Mutations in a minibinder against the glucose-specific PTS EIIA component of Bowmanella

The binder covered a mixed surface on the glucose-specific EIIA component of the Bowmanella phosphotransferase system (PTS): an acidic N-terminal segment, a short helix with an adjoining hydrophobic loop, and nearby polar side chains. The 70-residue starting design met this surface with its second and third helices.

Target sequence: MWDPCDLVSPLAPESSRLQLDVLAPVSGKVGLLDAVPSSAFANGLFGVGIAIDMAGHRLQAPFDGILQDHTVSGEQLRLRSKQGLELLIQLGIDSHKLMGEGFKAKLRRGQTFTQGQALMDFDLNLLKRRFGIAHCLVLTSQTSKLSGIQAHCQSMLAMQEPCMTLHFR

Starting binder sequence: MDLLEGVEGMTPEEMEEFLLRLLKRFPDLSRREKIAILDEGIRKAGFSQQEMVEIFDKVLDAFDEWRRSQ

The two are predicted to dock like this:
């Protein structure tokens, strides 16, 4: 049985017919999921991709698309790009326990957005104070057509560089 | 497959206990095999995402701790 977490690497896959960059939606240090303090997320139960050790307080849209859903408490967003890429964005691991404290959503379910548009303002200091490290997970479950996901493991500013590149077979 | 018969209707606490006992009976399963069994069992019971994360994390942590004590 293949493991979808094996798709993610700092290196480009050998085979790549098409590439799709996903801009970093928040400033911080991009890393692999194995650094995430949750075995469920780290092992891809909710999708695969990268984790950003956040240094910013605002989540911005990585592409033009639609907000498919978000949790009432604000910590998890499901985005769909105009091209059909679906992302799950998770702000913190146990952050649902804040019951919405420190999160200020900028859009409602079903609203469209443009690249760079603010999706969520959040209190990063609250997250770090309550839970220690505060990760932004950028995950996809649409893995069947991918040859790999290249993680760009470096510190970066939101919207300046891709945090990951999807490589299609 | 037979290993996961009857998990429907378990509470999170029952699932945690059940899966931990199951992993202890087969301590030489590969990482991939352990993850697959946990994922299948937890999803079969229909827990919320938050419950799934908690169950998965608690079971793996408890198993790793038990394994180190052997």
């Amino acid at each position: 049985m293949w493991d979808p977490c094996d798709l993610v690497s700092p290196l480009a896959p050998e085979s790549s017919r098409l590439q799709l960059d996903v801009l970093a939606p928040v400033s911080g240090k991009v890393g692999l999921l194995d650094a995430v303090p949750s075995s469920a997320f780290a092992n891809g139960l909710f999708g695969v991709g990268i984790a950003i050790d956040m240094a910013g307080h605002r989540l911005q849209a990585p592409f033009d698309g639609i907000l498919q859903d978000h949790t009432v408490s604000g910590e998890q967003l499901r985005l769909r790009s105009k091209q059909g890429l679906e992302l799950l964005i998770q702000l913190g691991i146990d952050s649902h326990k804040l019951m919405g404290e420190g999160f200020k959503a900028k859009l409602r379910r079903g609203q469209t957005f443009t690249q760079g548009q603010a999706l969520m303002d959040f209190d990063l200091n609250l997250l770090k104070r309550r839970f220690g490290i505060a990760h932004c997970l950028v995950l996809t479950s649409q893995t069947s057509k991918l040859s790999g996901i290249q993680a760009h493991c470096q510190s970066m500013l939101a919207m300046q560089e891709p945090c990951m590149t999807l490589h299609f077979r | 497959m037979d290993l996961l018969e009857g998990v429907e209707g378990m509470t999170p606490e029952e699932m945690e206990e059940f899966l931990l006992r199951l992993l202890k009976r087969f301590p030489d399963l590969s990482r991939r095999e352990k993850i697959a069994i946990l994922d299948e069992g937890i999803r079969k019971a229909g827990f919320s995402q938050q419950e799934m994360v908690e169950i998965f994390d608690k079971v793996l942590d408890a198993f790793d701790e038990w394994r180190r004590s052997q």

All structures and binding effects described here were calculated, and confirming them would take experiments. Each variant was made from, and compared with, the best design up to that point, called the reference. Mutations always refer to the binder.

(1) Q50L replaced Gln50 in helix 3, which lay against target His96. The variant came out behind the starting design in the prediction. It could not be placed reliably on the target, so its contacts were unknown, but a polar amide may suit the neighborhood of this histidine better than a hydrocarbon side chain.

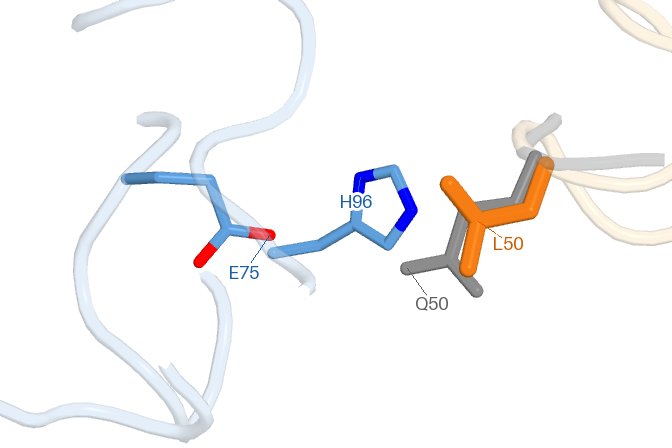
Q50L near target Glu75 and His96, with the old side chain in gray, the new one in orange and target residues in blue. Dashes in these pictures mark polar contacts in a single prediction; a bond that most other predictions lack is treated as absent in the text.

(2) R31H altered Arg31 in helix 2, which formed a salt bridge with target Asp3 and a hydrogen bond with target Asn43. Predicted binding was essentially unchanged, and the reference stood. Histidine kept the hydrogen bond and rested against target Trp2, while binder Gln49 gained a hydrogen bond to target Gln90. These additions may have offset the lost salt bridge.

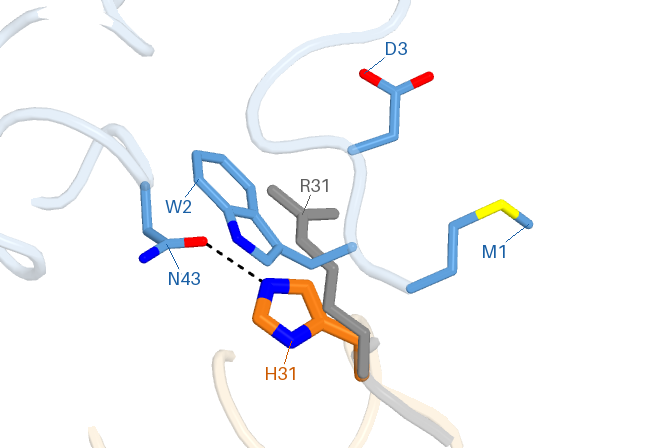
R31H with target Met1, Trp2, Asp3 and Asn43.

(3) Q49N shortened Gln49 in helix 3, which touched target Phe46 and hydrogen-bonded to target Gln76. The calculation disfavored the change and gave no dependable binding geometry. With one methylene fewer, the amide may have been less well placed to serve both partners.

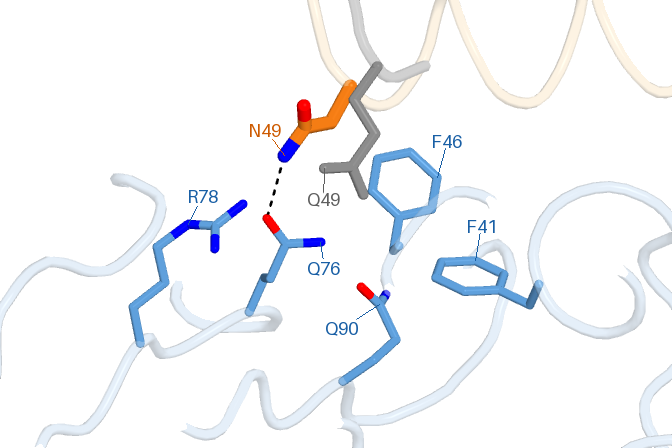
Q49N among target Phe41, Phe46, Gln76, Arg78 and Gln90.

(4) R43L+D57A removed two charged side chains. Binder Arg43, in helix 2, hydrogen-bonded to the backbone of target Leu45, and binder Asp57, in helix 3, to target Ser38 and the backbone of Ser39 and Ala40. The pair was predicted to weaken binding greatly, and no reliable complex emerged. A carboxylate suits the exposed backbone amides at the start of a helix, so losing Asp57 was a plausible cause, although the two effects were not separated.

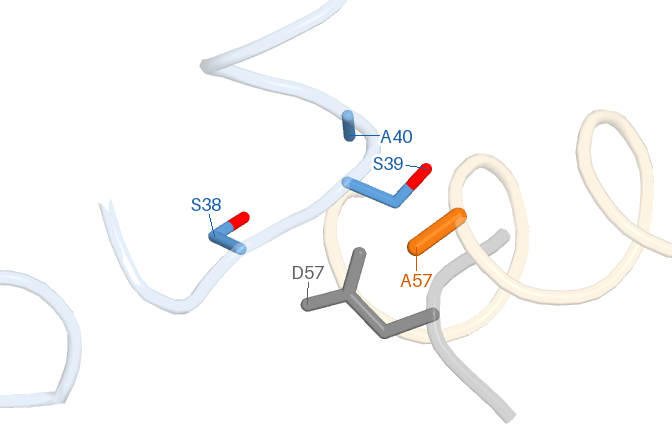
D57A beside target Ser38, Ser39 and Ala40.

(5) D39E+L60W enlarged two binder residues that only grazed the target: Asp39 in helix 2, near target Leu45, and Leu60 in helix 3, near target Ser39 and Asn43. This variant came out far ahead in the prediction and became the reference. Glu39 and Trp60 now packed against those same neighbors. In addition, binder Arg31 reached target Cys5, and binder Asp61 hydrogen-bonded to target Ser39. The larger side chains probably closed gaps at the interface, though neither could be credited alone.

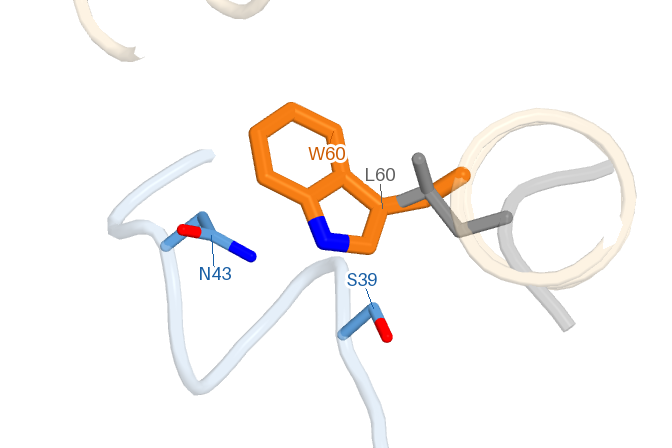
L60W with target Ser39 and Asn43.

(6) E39R reversed the charge of the new Glu39, which leaned on target Leu45. The calculation favored neither design, and glutamate was retained. Arg39 preserved the packing and hydrogen-bonded to the backbone of target Gly44, while binder Arg43 lost its backbone bond to Leu45. Side-chain reach appeared to matter more here than the sign of the charge.

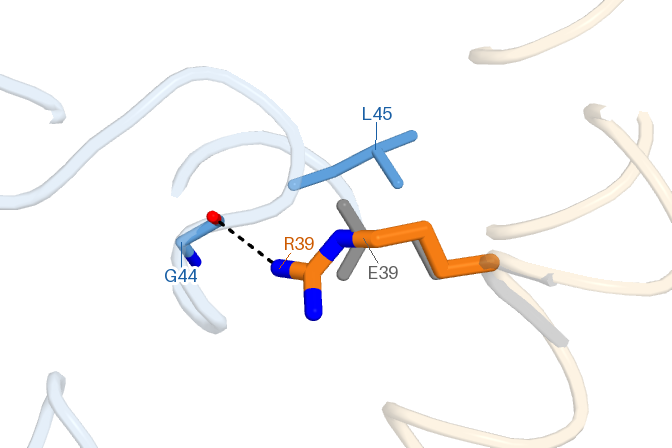
E39R next to target Gly44 and Leu45.

(7) E39W+F56Q changed both Glu39, in contact with target Leu45, and Phe56 in helix 3, whose ring covered target Ser39, Ala40, Asn43 and Leu45. A large weakening of binding was predicted, with no trustworthy placement of the binder. Loss of the ring's broad nonpolar contact, crowding by tryptophan, or both could have been responsible.

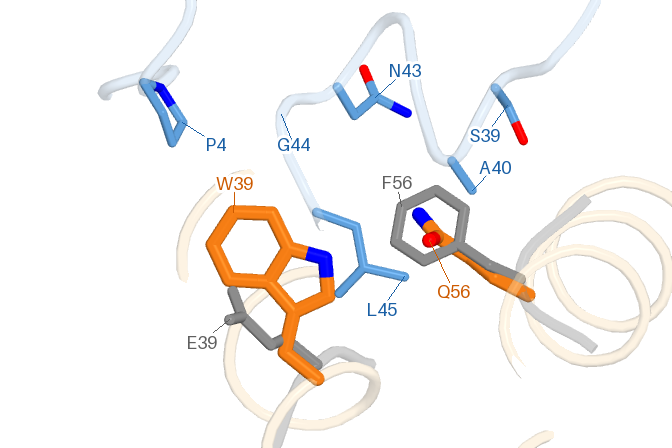
E39W+F56Q with target Pro4, Ser39, Ala40, Asn43, Gly44 and Leu45.

(8) R32A truncated Arg32 in helix 2, which in the reference lay along target Met1, Trp2 and Asp3 and hydrogen-bonded to the Met1 backbone. The mutation was predicted to strengthen binding and was carried forward. Ala32 still touched Met1 and Asp3, and binder Glu33 gained contact with Met1. A small, helix-favoring residue may have let the target's N-terminus settle against the binder.

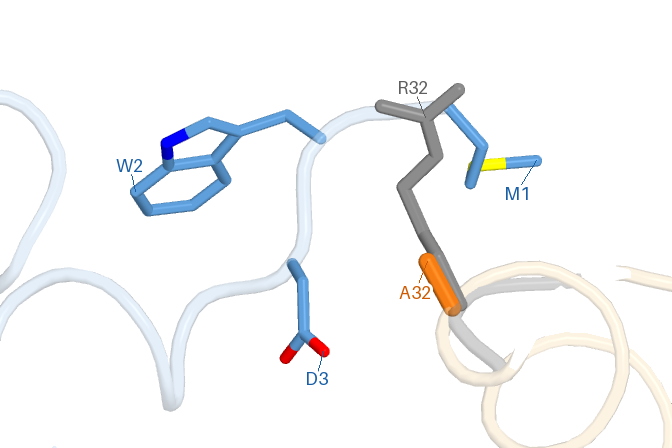
R32A beside target Met1, Trp2 and Asp3.

(9) E39Q+D57E neutralized Glu39, next to target Leu45, and lengthened Asp57, which hydrogen-bonded to target Ser38 and the backbone of Ser39 and Ala40. In the prediction, the variant fell behind. Glu57 kept the Ser38 bond but lost both backbone bonds, suggesting that its carboxylate overshot the site. Gln39 added a bond to the Leu45 backbone as binder Arg43 lost its own, and binder Met52 left target Phe46, so the cause remained uncertain.

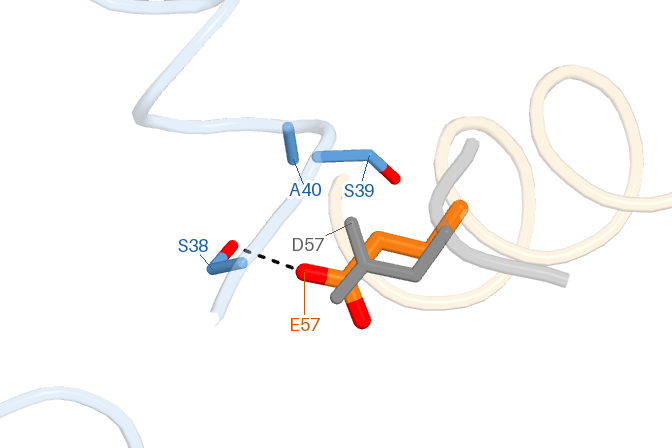
D57E with target Ser38, Ser39 and Ala40.

(10) A32Y+Q49N enlarged Ala32, which touched target Met1 and Asp3, and again shortened Gln49, the partner of target Phe46 and Gln76. The combination was strongly disfavored by the calculation. Both positions kept their partners and Tyr32 also reached target Pro4, but binder Glu33 lost Met1. These modest shifts did not explain so large an effect, and Q49N had already been unfavorable alone.

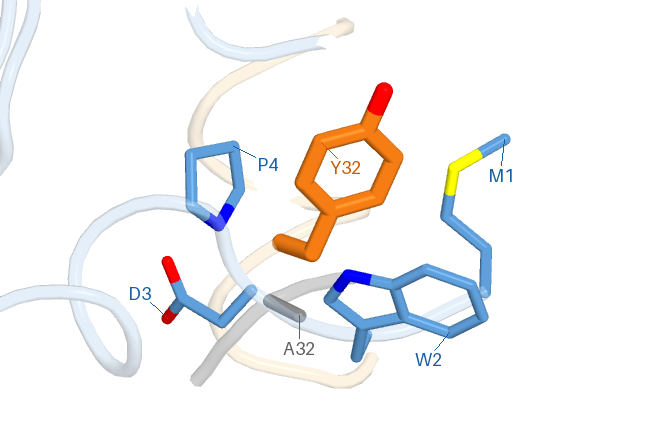
A32Y near target Met1, Trp2, Asp3 and Pro4.

(11) R31L+E39N replaced Arg31, which engaged target Asp3, Cys5 and Asn43, and Glu39, which rested on target Leu45. The prediction put this variant far behind. Leu31 made no lasting contact, whereas Asn39 kept Leu45 and bonded to the Asn43 backbone. Binder Ile42 and Arg43 gained packing on Leu45, but binder Val53 and Asp57 lost target Phe41 and Ser38, respectively. Removing a polar anchor at position 31 may have contributed to a shift of the binder.

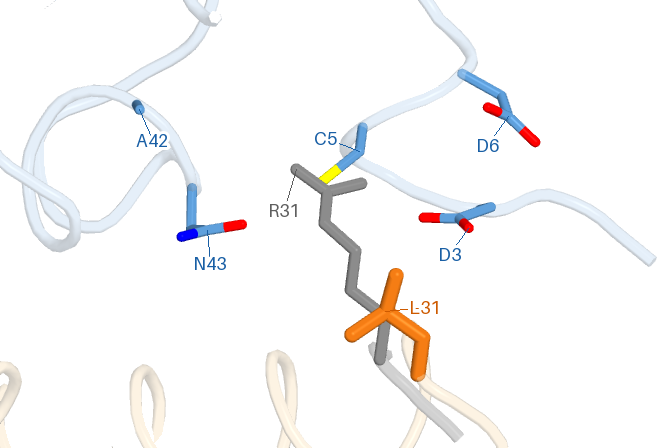
R31L among target Asp3, Cys5, Asp6, Ala42 and Asn43.

(12) A32N put an amide in place of Ala32, whose partners were target Met1 and Asp3. It was predicted to weaken binding substantially. Asn32 touched only Asp3, and binder Glu33 also parted from Met1. Asparagine is polar and a poor helix former, and either property could have disturbed packing against the methionine.

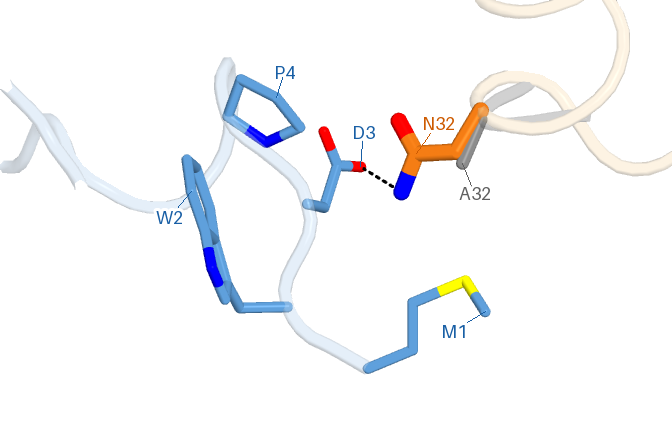
A32N with target Met1, Trp2, Asp3 and Pro4.

(13) I35V trimmed one carbon from Ile35 in helix 2, which sat against target Asn43. The calculation favored this variant, making it the reference. Val35 touched both Asn43 and target Leu45. Binder Arg31 gained a second salt bridge, to target Asp6, and exchanged its Asn43 hydrogen bond for packing. The smaller residue may have allowed a better overall seating, even though binder Arg43 lost its Leu45 bond and binder Val53 left target Ala40.

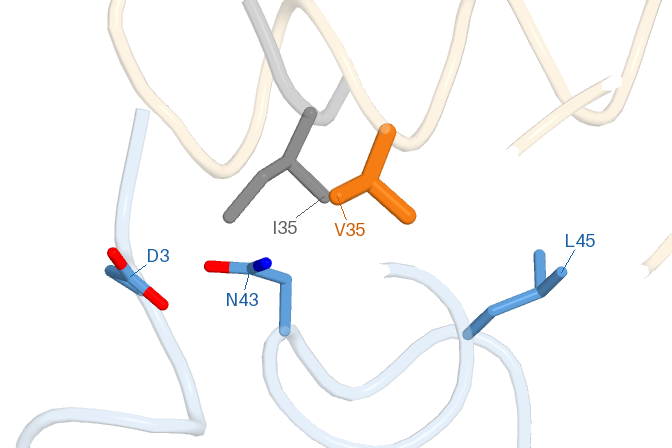
I35V near target Asp3, Asn43 and Leu45.

(14) R31Q removed the charge of Arg31, which now bridged target Asp3 and Asp6 and lay against Cys5 and Asn43. This came out far behind in the prediction. Gln31 found no stable partner, and binder Val35 and Met52 both lost target Leu45. Unlike histidine in the earlier background, glutamine apparently offered nothing in place of the arginine's contacts.

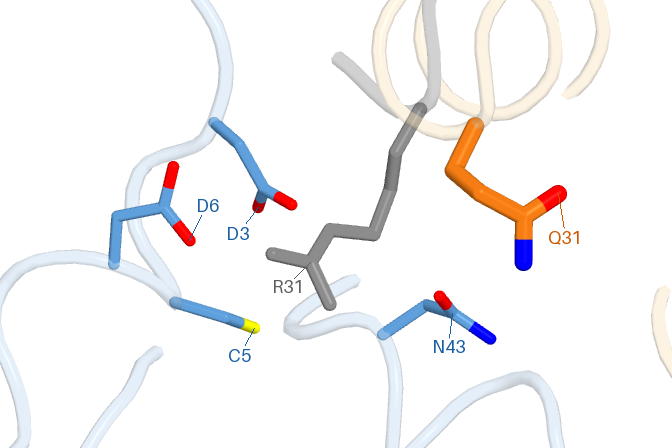
R31Q with target Asp3, Cys5, Asp6 and Asn43.

(15) V35T exchanged a methyl for a hydroxyl on Val35, which contacted target Asn43 and Leu45. Binding was predicted to weaken. Thr35 hydrogen-bonded to the Asn43 backbone but gave up both packing contacts. Because the two side chains are similar in shape, the result suggested that nonpolar contact was worth more here than a hydrogen bond.

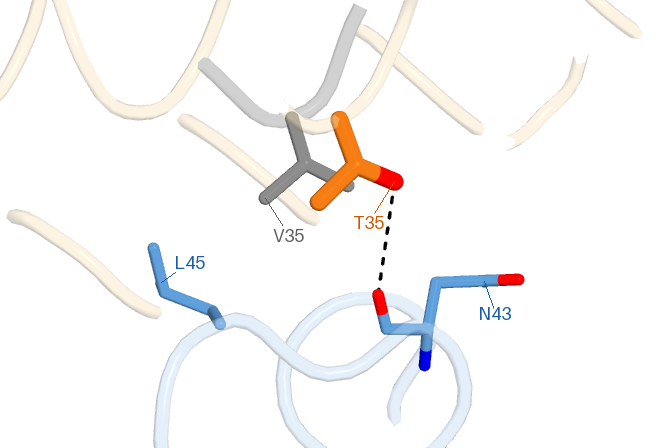
V35T beside target Asn43 and Leu45.

(16) V53K+F56M altered two hydrophobic residues of helix 3: Val53, on target Phe41 and Phe46, and Phe56, on target Ser39, Ala40 and Leu45. The calculation heavily disfavored the pair. Lys53 kept both phenylalanines, added target Ala40 and Ile93, and formed a salt bridge with target Asp94, while Met56 lacked the Ser39 contact. The cost of partly burying a charge, or of losing the aromatic ring, may have outweighed the added contacts.

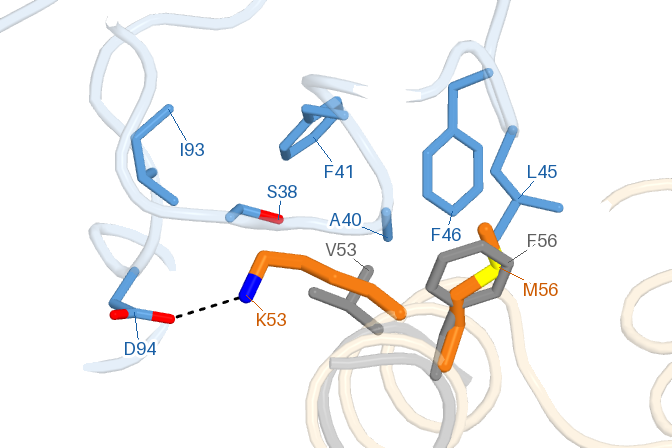
V53K+F56M among target Ser38, Ala40, Phe41, Leu45, Phe46, Ile93 and Asp94.

(17) M52H+V53I changed Met52 in helix 3, which lay across target Leu45 and Phe46, together with Val53, on target Phe41 and Phe46. The variant came out behind in the prediction. Ile53 kept the valine's partners, but His52 merely brushed Leu45. Loss of the methionine's flexible nonpolar packing seemed the likelier cause, although crowding by isoleucine could not be excluded.

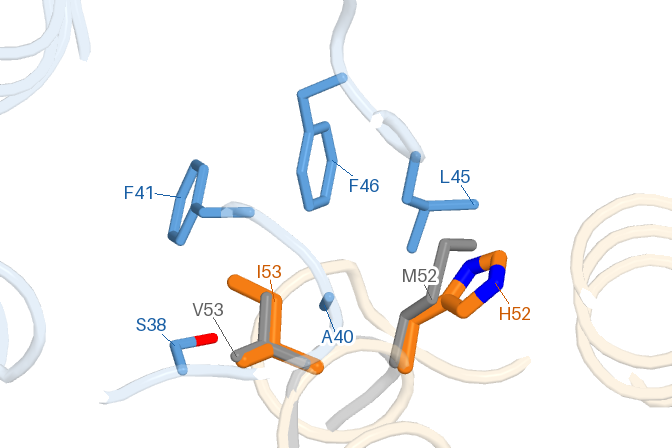
M52H+V53I with target Ser38, Ala40, Phe41, Leu45 and Phe46.

The best design overall was variant 13, which carried R32A+I35V+D39E+L60W. It came out far ahead of the starting design in the prediction, and its interface was modelled with confidence.

Final binder sequence: MDLLEGVEGMTPEEMEEFLLRLLKRFPDLSRAEKVAILEEGIRKAGFSQQEMVEIFDKVWDAFDEWRRSQ

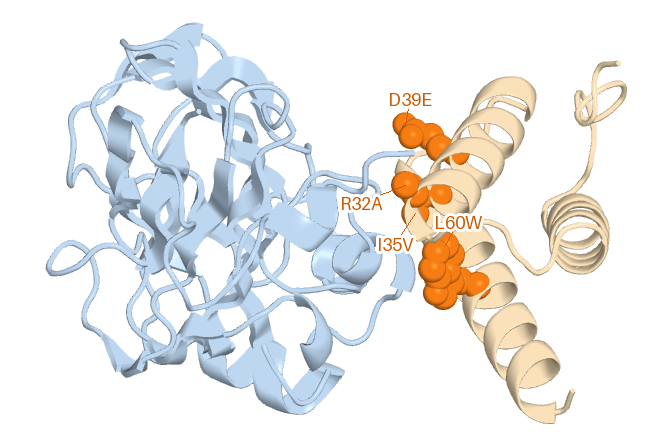
The final complex, with the target in pale blue, the binder in pale orange and side chains that differ from the start as orange spheres.

The predictions favored a nonpolar center, with binder Val35, Met52, Val53 and Phe56 covering target Ala40, Phe41, Leu45 and Phe46. Around it they favored Arg31 facing target Asp3 and Asp6, a small alanine at binder position 32 against target Met1, and Asp57 bonding to the backbone of target Ser39 and Ala40. Glutamines suited binder positions 49 and 50, beside target Gln76 and His96. Binder Trp60, over target Ser39 and Asn43, was favored jointly with a longer side chain at binder position 39, where either charge served.

The single changes to avoid, by these calculations, were glutamine at binder position 31, asparagine at 32 or 49, threonine at 35 and leucine at 50. Replacing Met52, Val53, Phe56 or Asp57 was also disfavored, though only paired mutations tested them. Variants that brought polar groups into the nonpolar center fell behind even when they gained a hydrogen bond or salt bridge.